# Side-chain replacements in a nanobody directed at QueH

The chosen site on the epoxyqueuosine reductase QueH poses a mixed chemical problem. Nonpolar side chains from a helix end and neighboring strands lie among charged residues and exposed backbone groups. A binder has to cover the greasy surface while offering partners to the polar groups that it takes out of water.

Target sequence: MEARDILVHACCGPCSTASIERLLEDGWNPVLYFSNSNIFPQEEAERRYEALLQVAHSYQLQVIHERYDHESWLQSIQGHEMEKEGGLRCEKCFAYNLSQAAAKAQALGFSHFTTTLTVSRFKNSKLIFAVGQQLEGFECIDFKKKGGFEKSVQLSKELGIYRQQYCGCEFSMH

Starting nanobody (VHH): DVQLQESGGGLVQAGGSLRLSCAASGSILKFNFLGWWRQAPGKEREFVARIQIFGNTKLADSVKGRFTISIDSAENTLALQMNRLKPEDTAVYYCFADDGGEYWGQGTQVTVSS

Folding the sequences together gives this model.
């Protein structure tokens, strides 16, 4: 039986650890996709990408690195820069990143894609699902469930992975 | 900038074979994925095959067992071996590459006659 291919939008190294293990247990063959043009500055995006590469190496998985284009992301959230964390800016950010993943999945002939965004206890999985369900091939998997968040913390420590200190964009900094 | 150039298309009788090639202007080994798509007249472009550099291949169900995708690193080309061709395989075949950005060739016509 061939494993089912899935493209996985990966937001960071720590969020990908428990997510990858769950996907492998469920019979998926994941390919990781780093597309997070919301992250600012670009040096932080590269730092998170490098952390994801460490995780991918541990699981012998490939990572696709999307071209960083912060200006395109800025246009997608225009007018919402000063909104609170978790508000409409974050909803548009989810839509931007998941739409990029859906387009990549389509281009590569993947019938399935998902996101590691749901590992975070601070992100609304129902909102992520509402956004993702509008996109062809999205798999609604809540990676924080079944101890996923706690497992991601433990595995990140065991692997010595960089853990980010803010959500990602310049409007989420203090 | 990456340029992709297909060759090997043409007219072939049903049951025959054809080998398509795709050359890249830079090293083909820099891409994460390479592949083939096709578009028949009046239809949407459809996935045919992809290959990961040093990794797995994936074939559309409609061509599984008949087509083989491969990379020739010495010639710097992507290939699609098409065996037991059917009239339904008639289409323009496009080479595709991805290194985080997406690149497409101009296409090569394959026509399978009854």
């Amino acid at each position: 039986m061939e494993a089912r291919d899935i493209l996985v939008h990966a937001c960071c190294g720590p969020c990908s650890t428990a997510s990858i293990e769950r996907l492998l247990e469920d019979g998926w063959n994941p390919v990781l996709y780093f597309s997070n043009s919301n992250i600012f500055p670009q040096e932080e995006a590269e730092r998170r990408y490098e952390a994801l590469l460490q995780v991918a190496h541990s699981y012998q998985l490939q990572v696709i690195h999307e071209r960083y284009d912060h200006e395109s992301w800025l246009q997608s959230i225009q007018g919402h820069e000063m909104e609170k964390e978790g508000g409409l800016r974050c909803e548009k950010c989810f839509a931007y990143n998941l739409s990029q993943a859906a387009a990549k999945a389509q281009a590569l002939g993947f019938s399935h894609f998902t996101t590691t965004l749901t590992v975070s206890r601070f992100k609304n999985s129902k909102l992520i699902f509402a956004v993702g369900q509008q996109l062809e091939g999205f798999e609604c998997i809540d990676f924080k469930k079944k101890g996923g968040f706690e497992k991601s913390v433990q595995l990140s420590k065991e692997l010595g992975i960089y853990r980010q200190q803010y959500c990602g964009c310049e409007f989420s900094m203090h | 900038d990456v340029q992709l150039q297909e060759s090997g298309g043409g007219l072939v009788q049903a049951g025959g074979s054809l080998r398509l090639s795709c050359a890249a202007s830079g090293s083909i080994l820099k891409f994460n994925f390479l592949g083939w798509w096709r578009q028949a007249p009046g239809k949407e472009r459809e996935f045919v095959a992809r290959i990961q550099i040093f990794g797995n291949t994936k074939l559309a169900d409609s061509v599984k067992g008949r087509f083989t995708i491969s990379i020739d690193s010495a010639e710097n080309t992507l290939a699609l071996q098409m065996n037991r061709l059917k009239p339904e395989d008639t289409a323009v075949y496009y080479c595709f590459a991805d290194d985080g950005g997406e690149y497409w060739g101009q296409g090569t016509q394959v026509t399978v006659s009854s």

All structures, and the direction of every change in binding, are computed predictions that no measurement has confirmed. Numbering runs sequentially along each chain and follows no antibody scheme.

In the starting model, binder residues F33, F47 and F96 surround target L108, and binder W37 rests against target Q106 and A107. Binder R50 pairs with target D5, while binder D98 and E102 pair with target K104. Each trial modifies the working design, meaning the best design so far, and is compared with it.

## Trial 1: F96R+D99T+G100T

In CDR3, F96 lies against target L108, D99 grazes target H65, and the G100 backbone hydrogen-bonds to target K104. The variant comes out far behind in the prediction and is dropped. It cannot be placed reliably on the target. Putting a charge beside a leucine is a plausible cause, but the replacements are not separated.

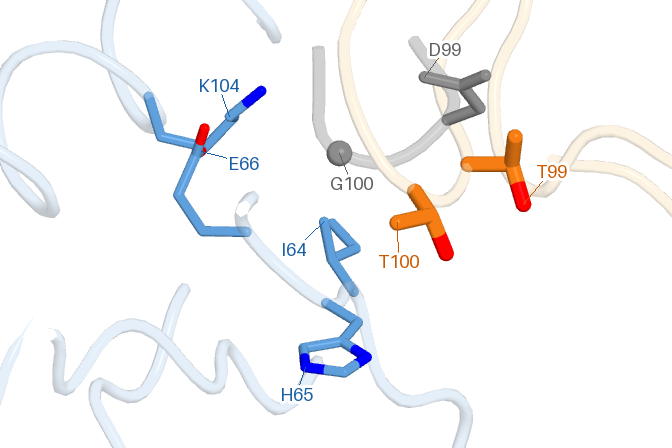
G100T and D99T near target I64, H65, E66 and K104, with old side chains in gray, new ones in orange and target residues in blue. Here and below, any dashes link polar atoms that lie close in one sampled model; the text goes by what most predictions agree on, which may be fewer bonds.

## Trial 2: F96I+D98H+G100R

Binder F96 and D98 both contact target L108, while D98 holds target K104 through a salt bridge and G100 through its backbone. The calculation strongly disfavors this set, so the starting design stays. No dependable binding geometry emerges. Removing an acid and adding an arginine near K104 may turn attraction into repulsion.

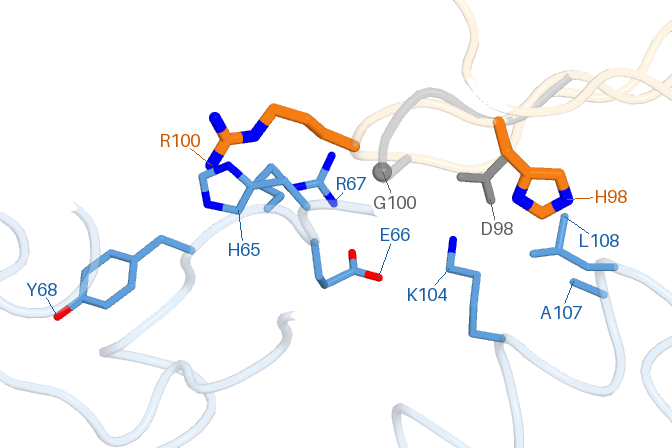
G100R and D98H, with the variant laid onto the earlier design's pose, near target H65, R67, K104 and L108.

## Trial 3: N32E+F33G+R50M

In CDR1, N32 skims target Q62 to I64, and F33 covers target V31, I64 and L108. In CDR2, R50 pairs with target D5, hydrogen-bonds to the backbone of L108 and G109, and leans on F110. The combination is predicted to be severely damaging and is discarded. The model finds no settled pose, probably because both a large nonpolar surface and a polar network are removed.

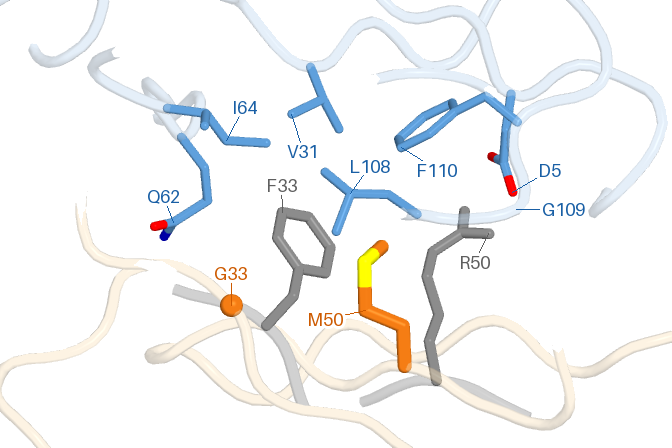
R50M and F33G beside target D5, V31, I64, L108 and F110.

## Trial 4: E102L

E102 in CDR3 forms a salt bridge with target K104. With leucine here, predicted affinity rises, and E102L enters the working design. L102 only brushes target K104, A107 and L108, and binder W37 loses contact with target Q106, so the contacts do not readily explain the gain. The glutamate may be dispensable because binder D98 already pairs with K104.

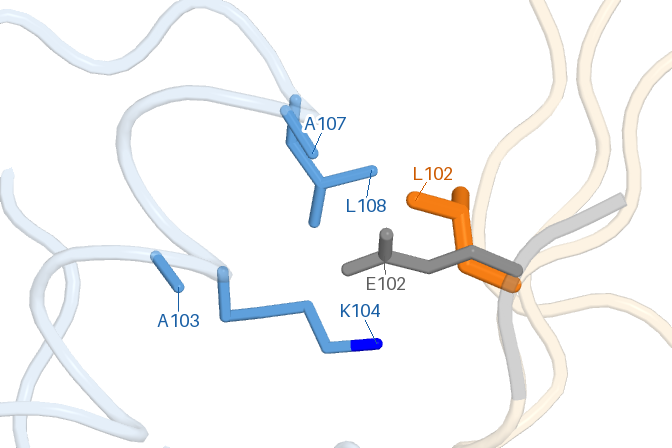
E102L beside target A103, K104, A107 and L108.

## Trial 5: F31L+F33W

Binder F31 has no lasting contact with the target, whereas F33 now sits among target V31, I64, L108 and F110. The pair is predicted to destabilize the complex greatly and is not kept. The variant's placement is uncertain, but the indole may be too large for this patch.

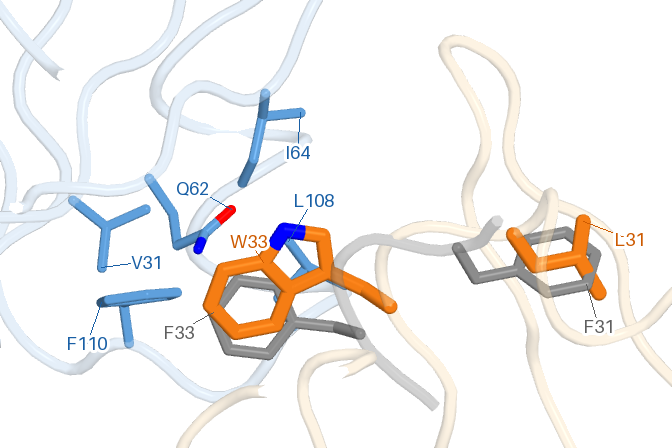
F33W and F31L, with target V31, I64, L108 and F110.

## Trial 6: I53K+G100H

I53 in CDR2 lightly touches target Q62, and binder G100 offers a backbone hydrogen bond to target K104. The calculation favors this pair, and both replacements are carried forward. H100 lies against target H65 and hydrogen-bonds to it, while K53 remains marginal. Elsewhere, binder K58 gains a hydrogen bond to the target G109 backbone, and packing contacts are both gained and lost. The histidine is the likelier contributor, although it is not tested alone.

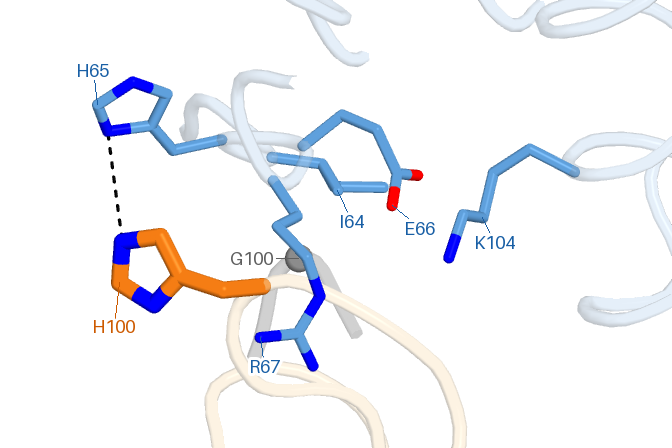
G100H beside target I64, H65, E66, R67 and K104.

## Trial 7: R50Y

Binder R50 forms its salt bridge with target D5, hydrogen-bonds to the L108 backbone, and rests on L108 and F110. Predicted affinity falls sharply with tyrosine, so arginine stays. No reliable pose is found. Tyrosine supplies bulk but no positive charge, which suggests that this position depends on the charge and hydrogen-bond donors of the guanidinium group.

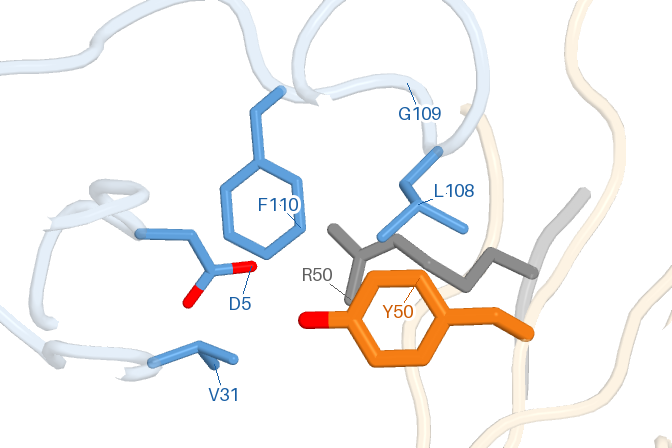
R50Y beside target D5, L108, G109 and F110.

## Trial 8: F96V

The ring of binder F96 presses against target L108. Valine comes out behind in the prediction and is not adopted. V96 makes only a glancing contact with target A107 and no longer reaches L108. Nonpolar character alone thus seems insufficient when the side chain is short.

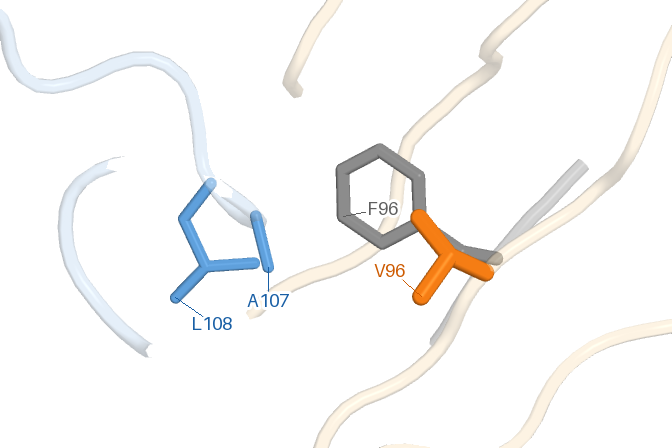
F96V beside target A107 and L108.

## Trial 9: N32D+N56R+G101R

Binder N32 skims target Q62 and V63, N56 in CDR2 has no persistent partner, and G101 in CDR3 just reaches target E66 and K104. The set is strongly disfavored by the calculation, leaving the working design unchanged. The D32 backbone hydrogen-bonds to target Q62, and R56 bonds to target N29. However, R101 lands near target R67, and the hydrogen bond from binder H100 moves to the backbone of target H65. Repulsion between the arginines probably outweighs the new bonds.

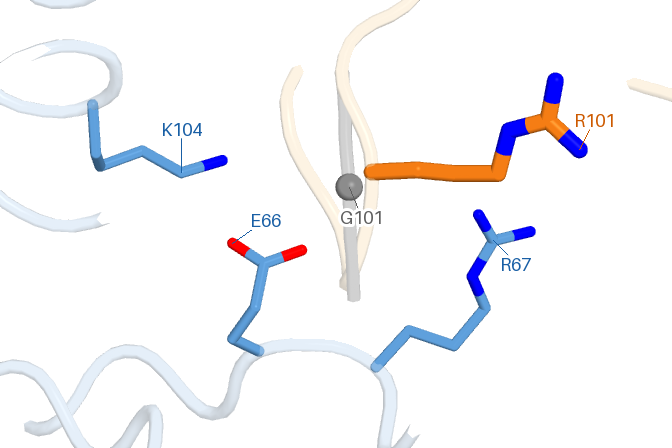
G101R beside target E66, R67 and K104.

## Trial 10: F31M+N32D+G101R

Binder F31 lacks a regular partner, while N32 and G101 lie at the fringe, by target Q62 and E66 respectively. The variant is predicted to destabilize the complex and is set aside. M31 stays unengaged, and the D32 backbone bonds to Q62. R101 again approaches target R67, and binder H100 loses its hydrogen bond to target H65. The recurrence casts suspicion on R101, although D32 is also common to both trials.

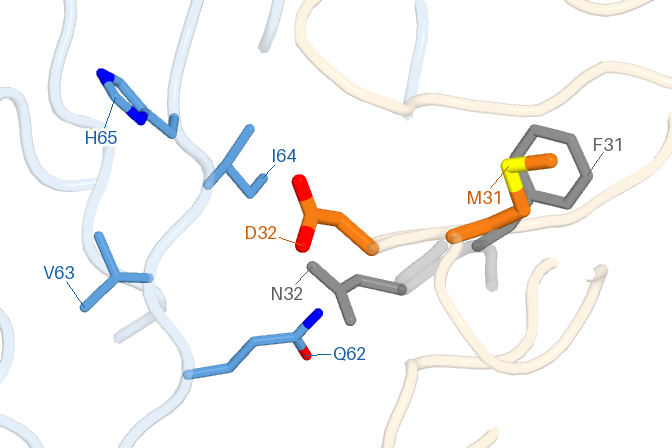
N32D and F31M, with target Q62, V63, I64 and H65.

## Trial 11: F33L+F96H

Both binder phenylalanines contact target L108, and F33 also reaches V31 and I64. Predicted affinity falls steeply, and both rings are retained. L33 and H96 still touch L108, but the V31 contact disappears. Binder F47 and R50 also stop packing against L108, and W37 loses its hydrogen bond to the target A107 backbone. Despite some new contacts, the smaller side chains, one of them polar, appear to disturb the fit around the helix end.

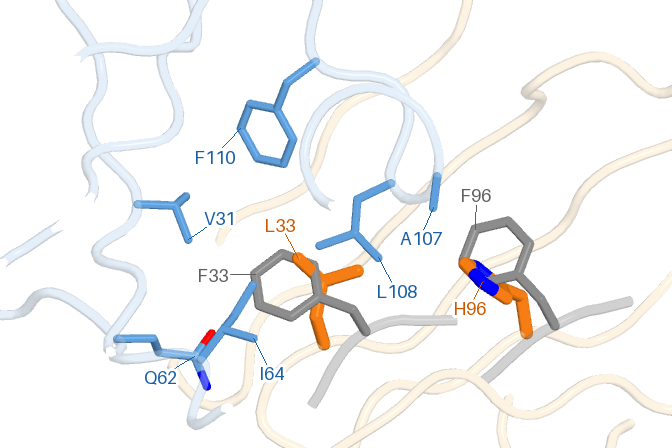
F33L and F96H among target V31, I64, A107, L108 and F110.

## Trial 12: N32Y+K53R+F96Y

Binder N32 and K53 graze target Q62, and F96 meets target L108. This variant comes out far behind in the prediction and is dropped. Y32 brushes target Y49 and V63, R53 stays marginal, and Y96 keeps the L108 contact. These contacts do not explain the loss, though burying the Y96 hydroxyl is one possible cost.

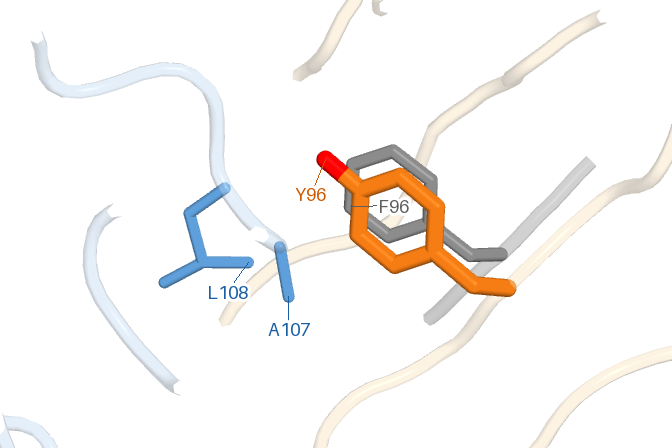
F96Y beside target A107 and L108.

## Trial 13: N32D+F33I+N56R

Binder N32 sits loosely by target Q62 and V63, F33 covers target V31, I64 and L108, and N56 is unengaged. The combination is predicted to be advantageous and joins the working design. The D32 backbone bonds to Q62, I33 fits against I64, L108 and F110, and R56 forms a salt bridge with target D5 while resting on target N29. Some contacts lapse, including the hydrogen bond from binder K58.

Trial 9 also contains N32D+N56R, so the difference lies in adding F33I, omitting G101R, or both. The extra pairing with D5 plausibly helps.

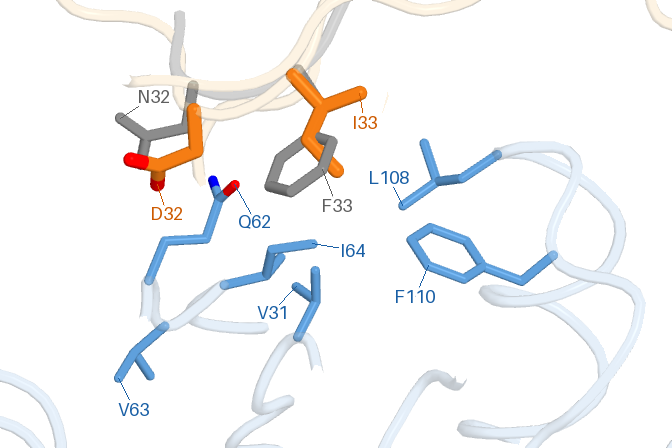
F33I and N32D among target V31, Q62, I64, L108 and F110.

## Trial 14: K30N+I33F+D99L

Binder K30 and D99 make no sustained target contact, while I33 meets target I64, L108 and F110. The calculation heavily disfavors the variant, and it is discarded. F33 keeps those contacts and adds V31, while N30 and L99 remain unengaged. Binder R56 leaves target N29, and the H100 hydrogen bond shifts to the backbone of target H65. These modest changes hardly account for so large a loss, which cannot be assigned to position 33 alone.

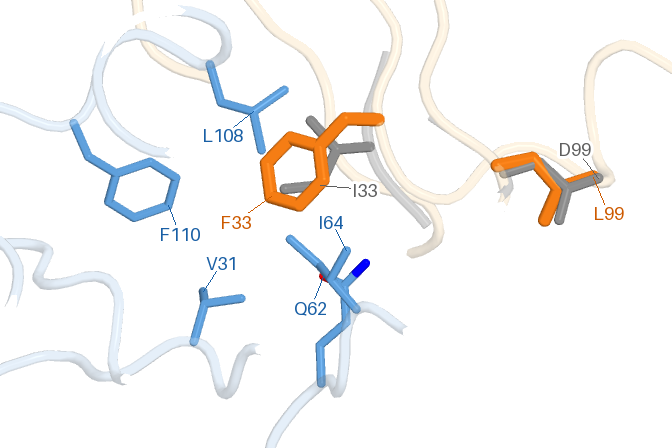
I33F and D99L, with target V31, I64, L108 and F110.

## Trial 15: L29N

L29 in CDR1 has no consistent contact with the target. Asparagine is predicted to be tolerated, with essentially no change, and the working design keeps leucine. The new side chain is equally unengaged, which probably explains the neutral result.

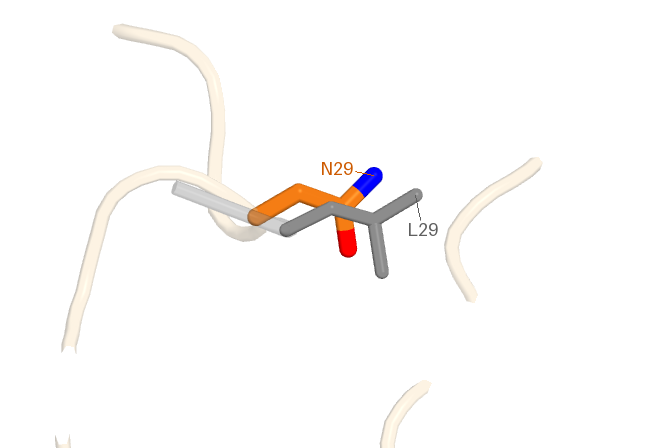
L29N in the binder, with no target residue close enough to be drawn.

## Trial 16: R50A+G101R

Binder R50 engages target D5, F110 and the backbone of L108 and G109, while G101 lightly touches target H65, E66 and K104. The pair is predicted to be highly damaging and is not kept. A50 loses all of the arginine's contacts, binder I33 parts from F110, and R101 again sits near target R67. Both replacements probably contribute.

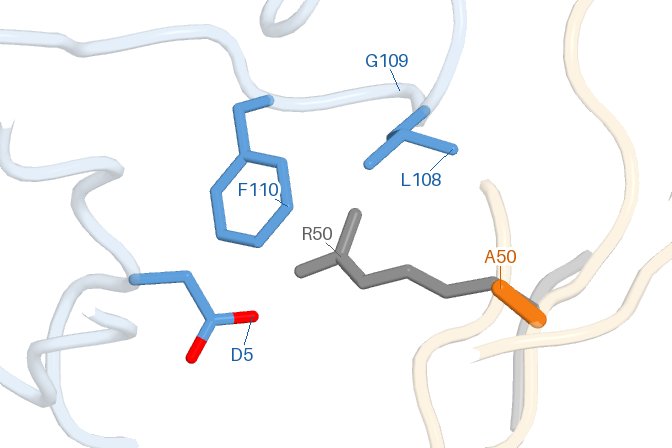
R50A beside target D5, L108, G109 and F110.

## The final design

The best design overall is that of trial 13, which carries N32D+F33I+I53K+N56R+G100H+E102L. It comes out far ahead of the start in the prediction, and its interface is modelled with confidence.

Final sequence: DVQLQESGGGLVQAGGSLRLSCAASGSILKFDILGWWRQAPGKEREFVARIQKFGRTKLADSVKGRFTISIDSAENTLALQMNRLKPEDTAVYYCFADDHGLYWGQGTQVTVSS

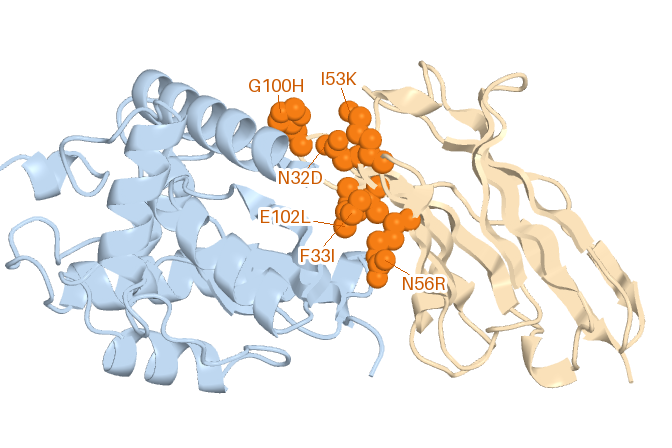
The whole final complex, with the target in pale blue, the binder in pale orange and side chains that differ from the start as orange spheres.

## What this target wants from a binder

The predictions favor a nonpolar enclosure for target L108, built from binder I33, F47 and F96, with W37 against target A107. Position 96 does best with phenylalanine among the residues tried. Position 33 accommodates isoleucine or phenylalanine, whereas glycine, leucine and tryptophan appear only in disfavored combinations.

Around this core, the predictions favor matched polar partners. The clearest case is arginine at binder position 50, which serves both target D5 and the backbone at the helix end. Binder R56 also pairs with D5, D98 with target K104, and H100 with target H65, although none of these is tested alone. Leucine is preferred to glutamate at binder position 102, so not every salt bridge is worth keeping.

The calculations argue against replacing R50 or shortening F96. With less certainty, because the evidence comes from combined replacements, they also argue against polar groups at binder position 96 and arginine at position 101, where it faces target R67.